Designing a minibinder against a GFA family protein from Hoeflea prorocentri

A phenylalanine, set in a loop between a glycine and a proline, was the most distinctive residue of the site studied here. It belonged to the target, a GFA family protein from Hoeflea prorocentri, and the starting design was a helical minibinder of 69 residues. Every structure and outcome described below was computed rather than measured.

Target sequence: MKFRSDAEPVLQAVCHCADCRNATGNDYSETVFFAAKATEVAGELRANRYFAASGAQTVREFCSVCGTPMFDKSDGFPQLIGVFAQTISEPFRFVPDCHMWTKGKLAHVQISDDLRTYEEGIS

Starting binder sequence: QRRRRYDEALRRALKNDDARALFQTLLAIGDDGDIEMMRRALEIMEEHELSREQQVIYNAAKRLFKNAQ

Folding the sequences together gives this model.
């Protein structure tokens, strides 16, 4: 399953929290936030509900066929939908605006000084 | 008036360096679809010397408001 949208991304973030590392199997996640009103989501998805480190109730949706994490939807920012960059159809180039939850960063991962924005989430 | 409440909320969030309140207020303005308030919100932020965190939020709001038009 691939995500496509003609809308411009609102915010592109690298997330270092443990939940994102666990969900993606990577050292960090690359998440692209779009306006929820500018997106349509269809297809067979499974949802997992959890409370993010910020305390916000978050729904993470996975492709029901392959199990790939697709979307994050948070009560803290209901106007936005987070899309894992690996699921976005080419041509798409992830260009981070910020890093989030850098307190959870793995020791070997390097961040440019000018991009380290949030030790915790925007919350 | 709703616009006055947004103006006050934006200025308070900037003064208090409250990134969450700032972003939530800008998102709410975008939801209302009030194009004049969108423009006003960006002008208010441009009147201030923004922190790094606030600059990220400002740029996100510009994109959000552009998409809403």
């Amino acid at each position: 399953m691939k995500f496509r949208s003609d809308a411009e991304p609102v915010l592109q973030a690298v997330c270092h929290c443990a939940d994102c590392r666990n969900a993606t199997g990577n050292d960090y996640s690359e998440t692209v936030f779009f306006a929820a009103k500018a997106t349509e989501v269809a297809g067979e998805l499974r949802a997992n509900r959890y409370f993010a480190a910020s305390g916000a109730q978050t729904v993470r949706e996975f492709c029901s066929v392959c199990g790939t994490p697709m979307f994050d939807k948070s009560d803290g920012f209901p106007q936005l939908i987070g899309v894992f960059a690996q699921t976005i159809s080419e041509p798409f180039r992830f260009v981070p605006d910020c890093h989030m939850w850098t307190k959870g960063k793995l020791a070997h991962v390097q961040i440019s000084d000018d991009l380290r924005t949030y030790e915790e989430g925007i919350s | 008036q709703r616009r006055r409440r947004y103006d006050e909320a934006l200025r308070r969030a900037l003064k208090n360096d409250d990134a969450r309140a700032l972003f939530q207020t800008l998102l709410a303005i975008g939801d209302d679809g009030d194009i004049e308030m969108m423009r006003r919100a960006l002008e208010i932020m441009e009147e201030h010397e923004l922190s790094r965190e606030q600059q990220v939020i400002y740029n996100a709001a510009k994109r959000l408001f552009k998409n809403a038009q």

In the starting model, the binder's second helix lay against that phenylalanine, the target's Phe77, and its fourth helix reached from the target's Glu8 and Val10 across to Tyr118. Each candidate made one swap in the best design so far and was compared with it.

Candidate 1. L27D replaced the binder's Leu27, which rested against the target's Phe77, Gln79 and Leu80 from the second helix. After this swap, the binder was predicted to hold the target far more loosely than the starting design did. No reliable bound arrangement emerged. Aspartate probably brought a charge into a largely oily contact, where it would have to shed water without finding a partner.

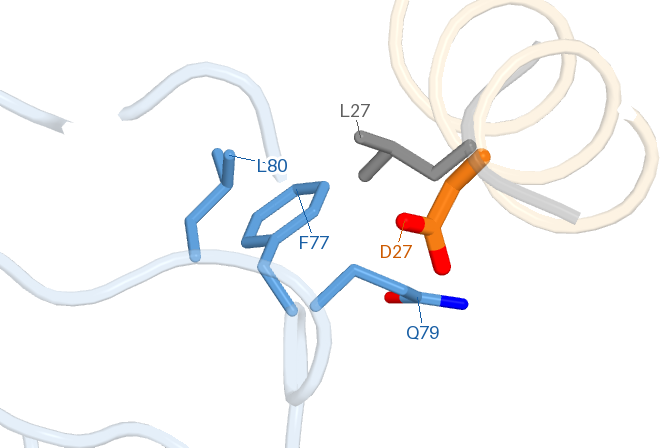
L27D overlaid on the earlier design's pose near the target's Phe77, Gln79 and Leu80, with the old side chain gray, the new one orange and target residues blue. Only one of the repeated predictions is pictured each time, with dashes for its possible hydrogen bonds; the discussion ignores those that don't recur across predictions.

Candidate 2. L27V put a shorter, still hydrophobic side chain in place of the same leucine. Taken alone, this variant was expected to bind about as tightly as the starting design, which remained the best so far. Valine kept the target's Gln79 and Leu80 but no longer reached Phe77, while the binder's Arg20 gained a hydrogen bond to the backbone of the target's Ser123. The position seemed to tolerate a little less bulk if it stayed nonpolar.

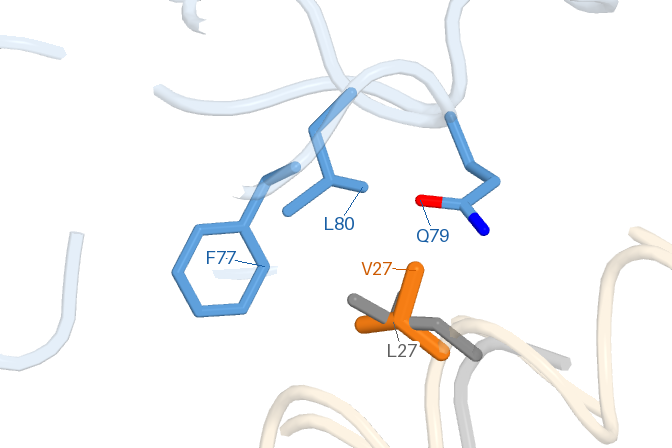
L27V beside the target's Phe77, Gln79 and Leu80.

Candidate 3. F23A removed the ring of the binder's Phe23, which sat a helical turn from Leu27 and touched the target's Phe77, Leu80 and Ile122. When it was introduced, predicted binding declined sharply. The complex could not be modelled with confidence. Alanine's methyl group was presumably too small to span the hydrophobic patch that the ring had covered.

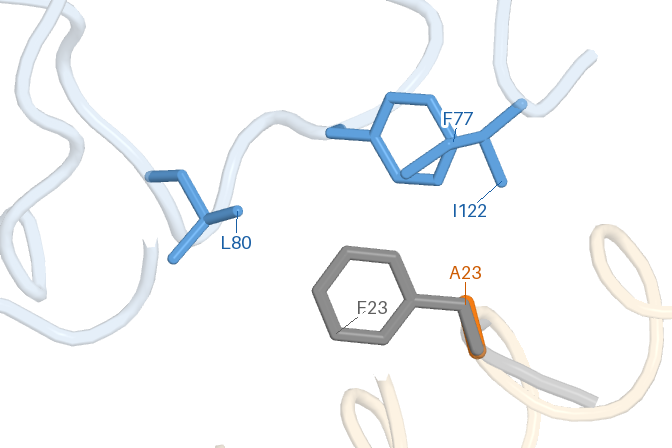
F23A overlaid on the earlier pose, with the target's Phe77, Leu80 and Ile122.

Candidate 4. F23S offered that patch a small polar side chain instead of the ring. The swap was worth a look because it severely impaired predicted binding. Again the binder found no dependable placement. Serine probably left much the same gap as alanine, and its hydroxyl had little to gain among nonpolar side chains.

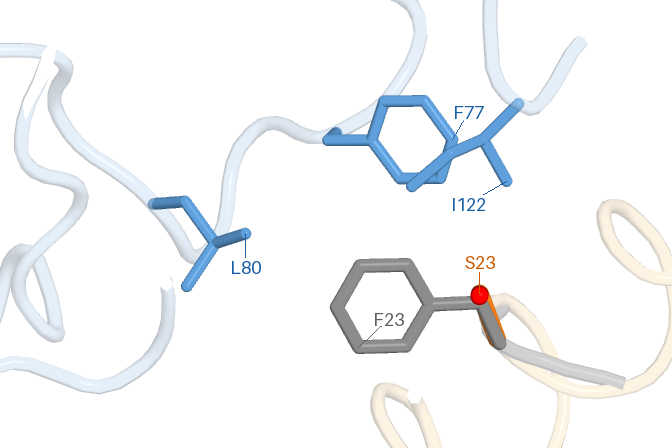
F23S overlaid on the earlier pose, with the target's Phe77, Leu80 and Ile122.

Candidate 5. F23D placed a negative charge where the ring had met the target's Phe77, Leu80 and Ile122. Following this swap, the binder was predicted to bind much more weakly. There was no trustworthy complex to inspect. Burying a carboxylate is costly, but since uncharged alanine and serine also fared badly, losing the large hydrophobic side chain may have been explanation enough.

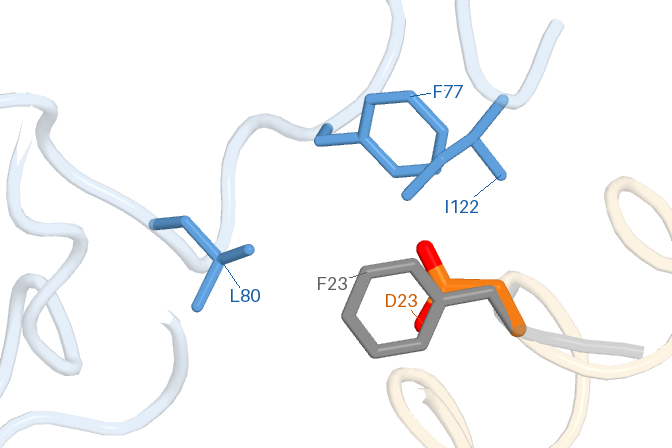
F23D overlaid on the earlier pose, with the target's Phe77, Leu80 and Ile122.

Candidate 6. R63H changed the binder's Arg63, in the fourth helix. This arginine lay along the target's Glu8 and Val10, hydrogen-bonded to the Val10 backbone and formed a salt bridge with Asp97. The swap heavily compromised predicted affinity, leaving the binder's placement uncertain. Histidine, shorter and mostly uncharged at neutral pH, was unlikely to reach both the backbone and the acid.

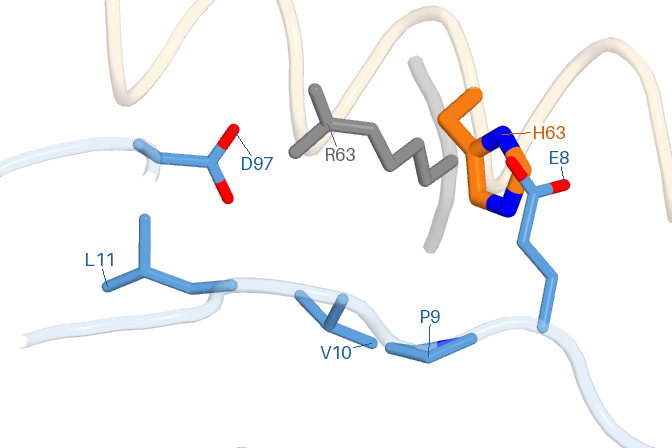
R63H overlaid on the earlier pose, with the target's Glu8, Pro9, Val10, Leu11 and Asp97.

Candidate 7. R20K exchanged one positive side chain for another at the binder's Arg20, a second-helix residue that only grazed the target's Gly76, Phe77, Ile122 and Ser123. After this swap, the binder was predicted to hold the target more tightly, and it became the best design so far. Lys20 settled against the target's Ser123. Its slimmer tip may have fitted the edge of the interface more easily, although so modest a contact explained the gain only in part.

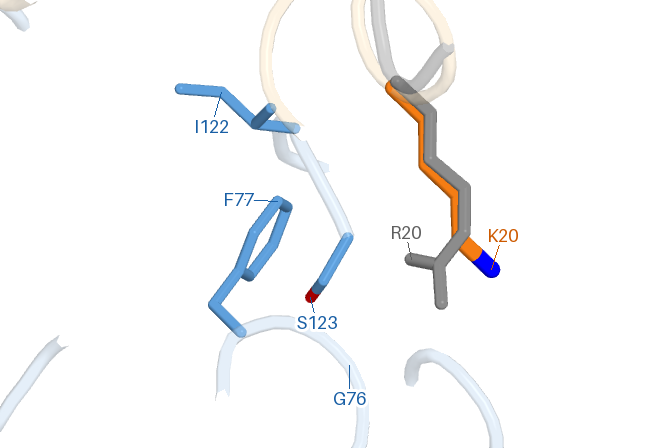
R20K near the target's Gly76, Phe77, Ile122 and Ser123.

Candidate 8. L27W, made in the design carrying Lys20, put the largest side chain where the binder's Leu27 met the target's Phe77, Gln79 and Leu80. This variant was expected to bind far less tightly than the best design so far. It yielded no convincing bound structure. Tryptophan's rigid double ring was probably too big for a space that accepted leucine and valine, suggesting that size mattered here as well as hydrophobicity.

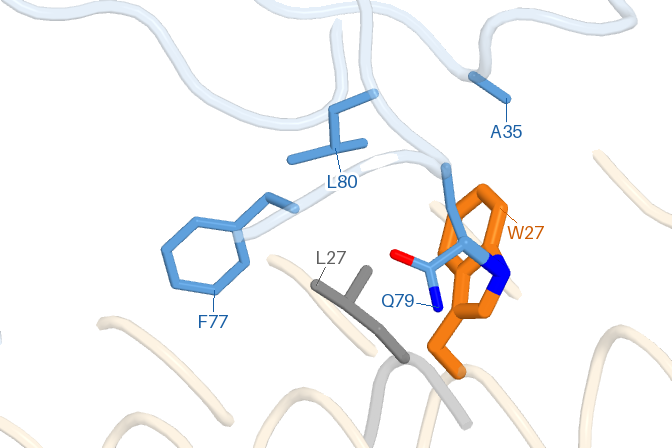
L27W with the target's Ala35, Phe77, Gln79 and Leu80.

Candidate 9. M38L altered the binder's Met38, which lay in the third helix and had no consistent contact with the target. When it was introduced, predicted binding improved, and the design with both Lys20 and Leu38 became the best so far. Leucine stayed out of the interface too. Elsewhere, the binder's Phe23 gained contact with the target's Val10, and its Lys66 recovered a salt bridge with Glu8 seen in the starting model. The binder's Lys20 left Ser123, its Asp31 lost a hydrogen bond to Gln79, and its Glu53 drew away from Thr117. Leucine may have subtly adjusted how the binder's helices sat together, but these mixed changes gave no clear cause.

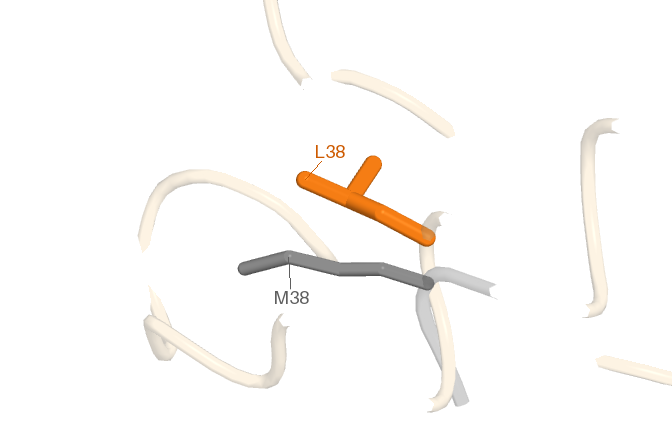
M38L, with no target residue close enough to be drawn.

Candidate 10. F23L substituted leucine for the binder's Phe23, which now touched the target's Val10 as well as Phe77, Leu80 and Ile122. This swap was notable for impairing predicted binding, though less drastically than the earlier swaps at this position had. Leucine kept only Phe77. The binder's Asn67 picked up the target's Ala7, but its Arg52 lost a hydrogen bond to the Asp113 backbone and its Val56 lost contact with Cys98. A medium-sized hydrophobic side chain apparently did part of the job, while covering the whole patch took the breadth of the ring.

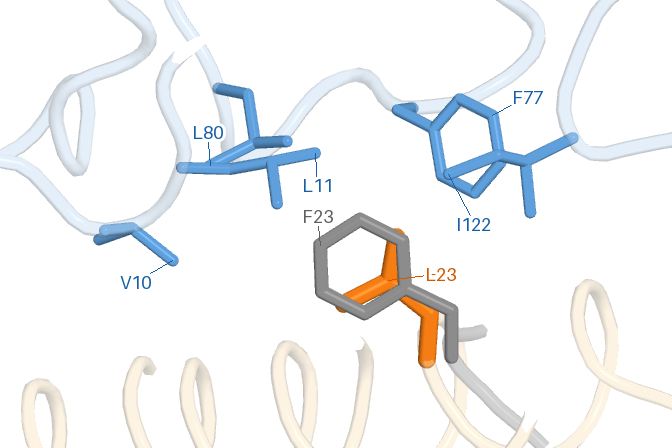
F23L among the target's Val10, Leu11, Phe77, Leu80 and Ile122.

Candidate 11. E53M replaced the binder's Glu53, a fourth-helix residue that lay against the target's Tyr118 and shared a hydrogen bond with it involving the backbone. Following this swap, the binder was predicted to bind far more weakly. Methionine touched the target's Ile122 instead and gave up Tyr118. The binder's Asp31 regained its hydrogen bond to Gln79 but lost a backbone hydrogen bond with Lys37. An added hydrophobic contact seemed a poor substitute for the polar attachment at Tyr118.

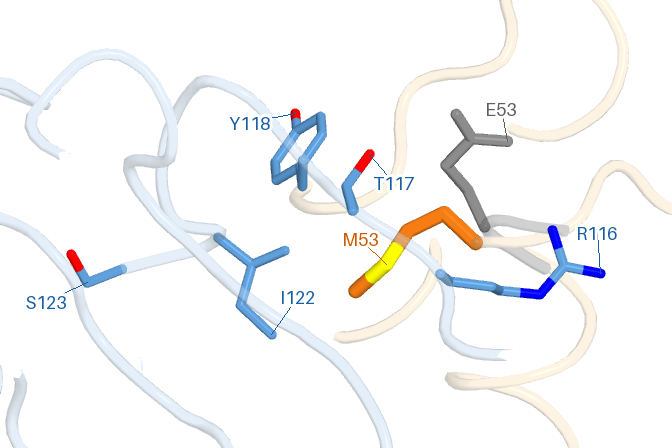
E53M near the target's Arg116, Thr117, Tyr118, Ile122 and Ser123.

Candidate 12. A19Y enlarged the binder's Ala19, in the second helix, which had only brushed the target's Tyr118, Ile122 and Ser123. The swap greatly compromised predicted affinity. Tyrosine did press against Tyr118 and Ile122, and the binder's Lys20 returned to Ser123. However, the binder's Phe23 lost Val10, its Gln24 lost Phe77, and its Arg52 gave up the Asp113 hydrogen bond and came against the target's similarly charged Arg116. The ring probably acted as a wedge, making its own contacts at the expense of established ones.

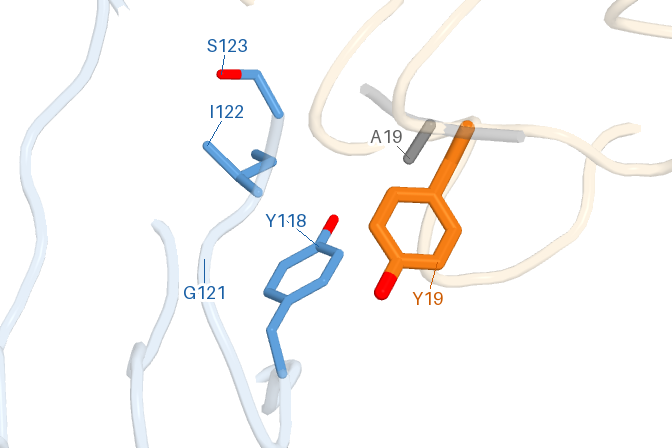
A19Y beside the target's Tyr118, Gly121, Ile122 and Ser123.

Candidate 13. A19F tried a ring without the hydroxyl at the same lightly engaged alanine. After this swap, the binder was predicted to hold the target much more loosely than the best design so far did. Phenylalanine also met the target's Tyr118 and Ile122. The binder's Arg52 again lost its bond to Asp113, and its Val56 shifted from Cys98 to Arg116. The similar results for both rings pointed to bulk, rather than the hydroxyl, as the likely problem.

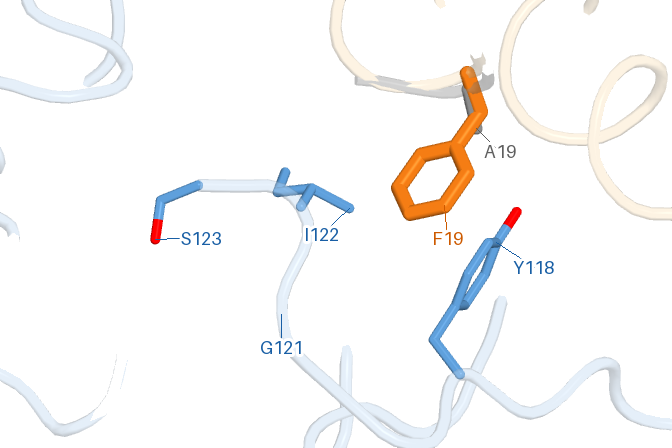
A19F beside the target's Tyr118, Gly121, Ile122 and Ser123.

Candidate 14. R63E reversed the charge of the binder's Arg63, the partner of the target's Glu8, Val10 and Asp97. Taken alone, this variant was expected to bind far less tightly than the best design so far. No credible bound model resulted. Glutamate could not donate arginine's hydrogen bond and would probably be repelled by both target acids. Together with histidine, it suggested a need for both length and positive charge.

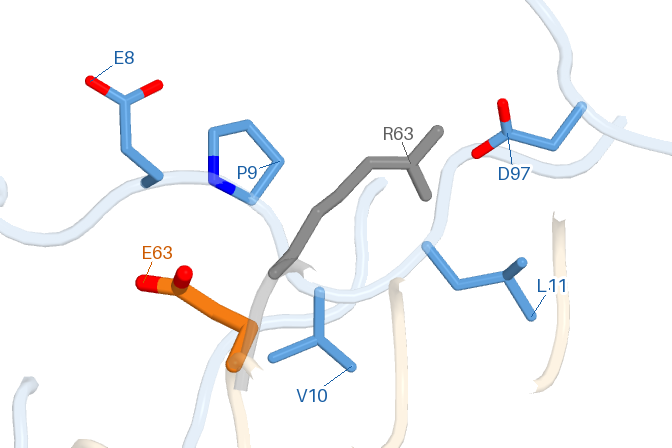
R63E overlaid on the earlier pose, with the target's Glu8, Pro9, Val10, Leu11 and Asp97.

Candidate 15. N67Y changed Asn67, near the binder's C-terminus, which touched the target's Glu8 and hydrogen-bonded to its backbone. When it was introduced, predicted binding fell steeply. Tyrosine still bonded to that backbone and reached the target's Ala7, Ala35 and Ala38. The binder's Lys20 and Asp31 regained their links to Ser123 and Gln79, but its Phe23 lost both Val10 and Phe77, its Gln24 lost Phe77, and its Arg52 approached the target's positive Arg116. Accommodating a ring at the end of the helix probably shifted the binder away from its central contacts.

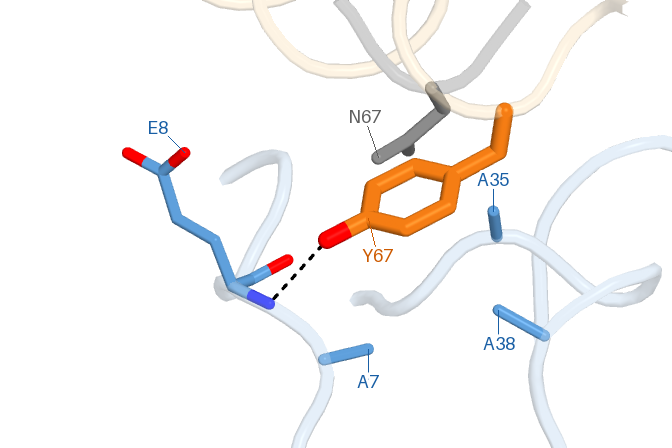
N67Y with the old binder overlaid on the new pose, near the target's Ala7, Glu8, Ala35 and Ala38.

Candidate 16. E53D kept the charge of the binder's Glu53 but shortened the side chain that met the target's Tyr118. It was instructive because it impaired predicted binding, though less than methionine had. Aspartate still touched Tyr118 and formed a salt bridge with the target's Arg116, but the hydrogen bond with Tyr118 disappeared. The binder's Lys20 touched Ser123 again, its Val56 moved from Cys98 to Arg116, and its Arg52 lost the bond to Asp113. Both swaps here lost the Tyr118 hydrogen bond, which suggested that it depended on glutamate's reach as well as its polarity.

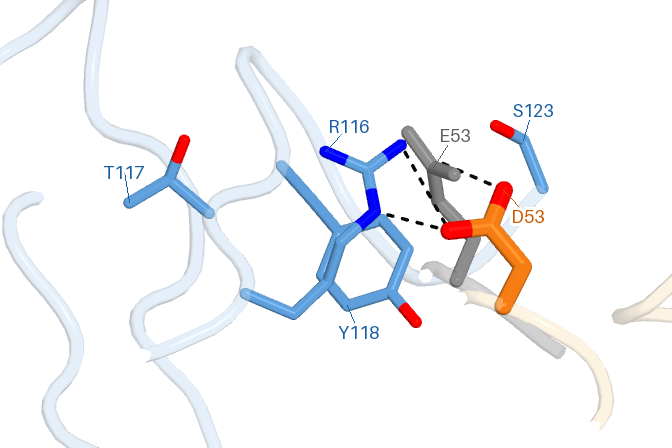
E53D near the target's Arg116, Thr117, Tyr118 and Ser123.

The best design overall was candidate 9, which carried R20K and M38L. It was predicted to bind better than the starting design, and its interface was modelled with confidence.

Final binder sequence: QRRRRYDEALRRALKNDDAKALFQTLLAIGDDGDIEMLRRALEIMEEHELSREQQVIYNAAKRLFKNAQ

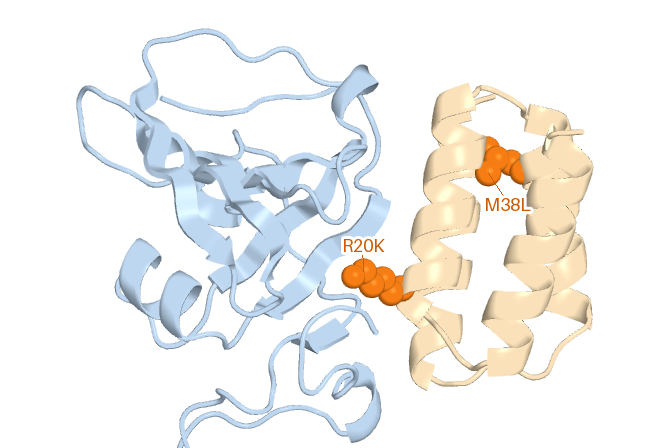
The whole final complex, with the target pale blue, the binder pale orange and the side chains that differ from the start shown as orange spheres.

For this target, the predictions favored a hydrophobic center with well-fitted polar contacts around it. In the binder, that meant a broad aromatic ring at position 23 to cover the target's Val10, Phe77, Leu80 and Ile122, and a moderate aliphatic side chain, leucine or valine, at 27. Position 63 did best with arginine, reaching the target's Val10 backbone and Asp97, and position 53 with glutamate against Tyr118. Lysine at 20 and leucine at 38 helped for less certain reasons. The binder's Gln24, Asp31, Arg52, Val56 and Lys66 also contributed contacts, but were never swapped, so their importance remained untested.

The predictions argued against shrinking the binder's position 23, placing aspartate at 23 or 27, crowding 27 with tryptophan, and giving up length or charge at 53 or 63. They also favored keeping alanine at 19 and asparagine at 67, where aromatic rings made new local contacts but appeared to disturb the rest of the interface.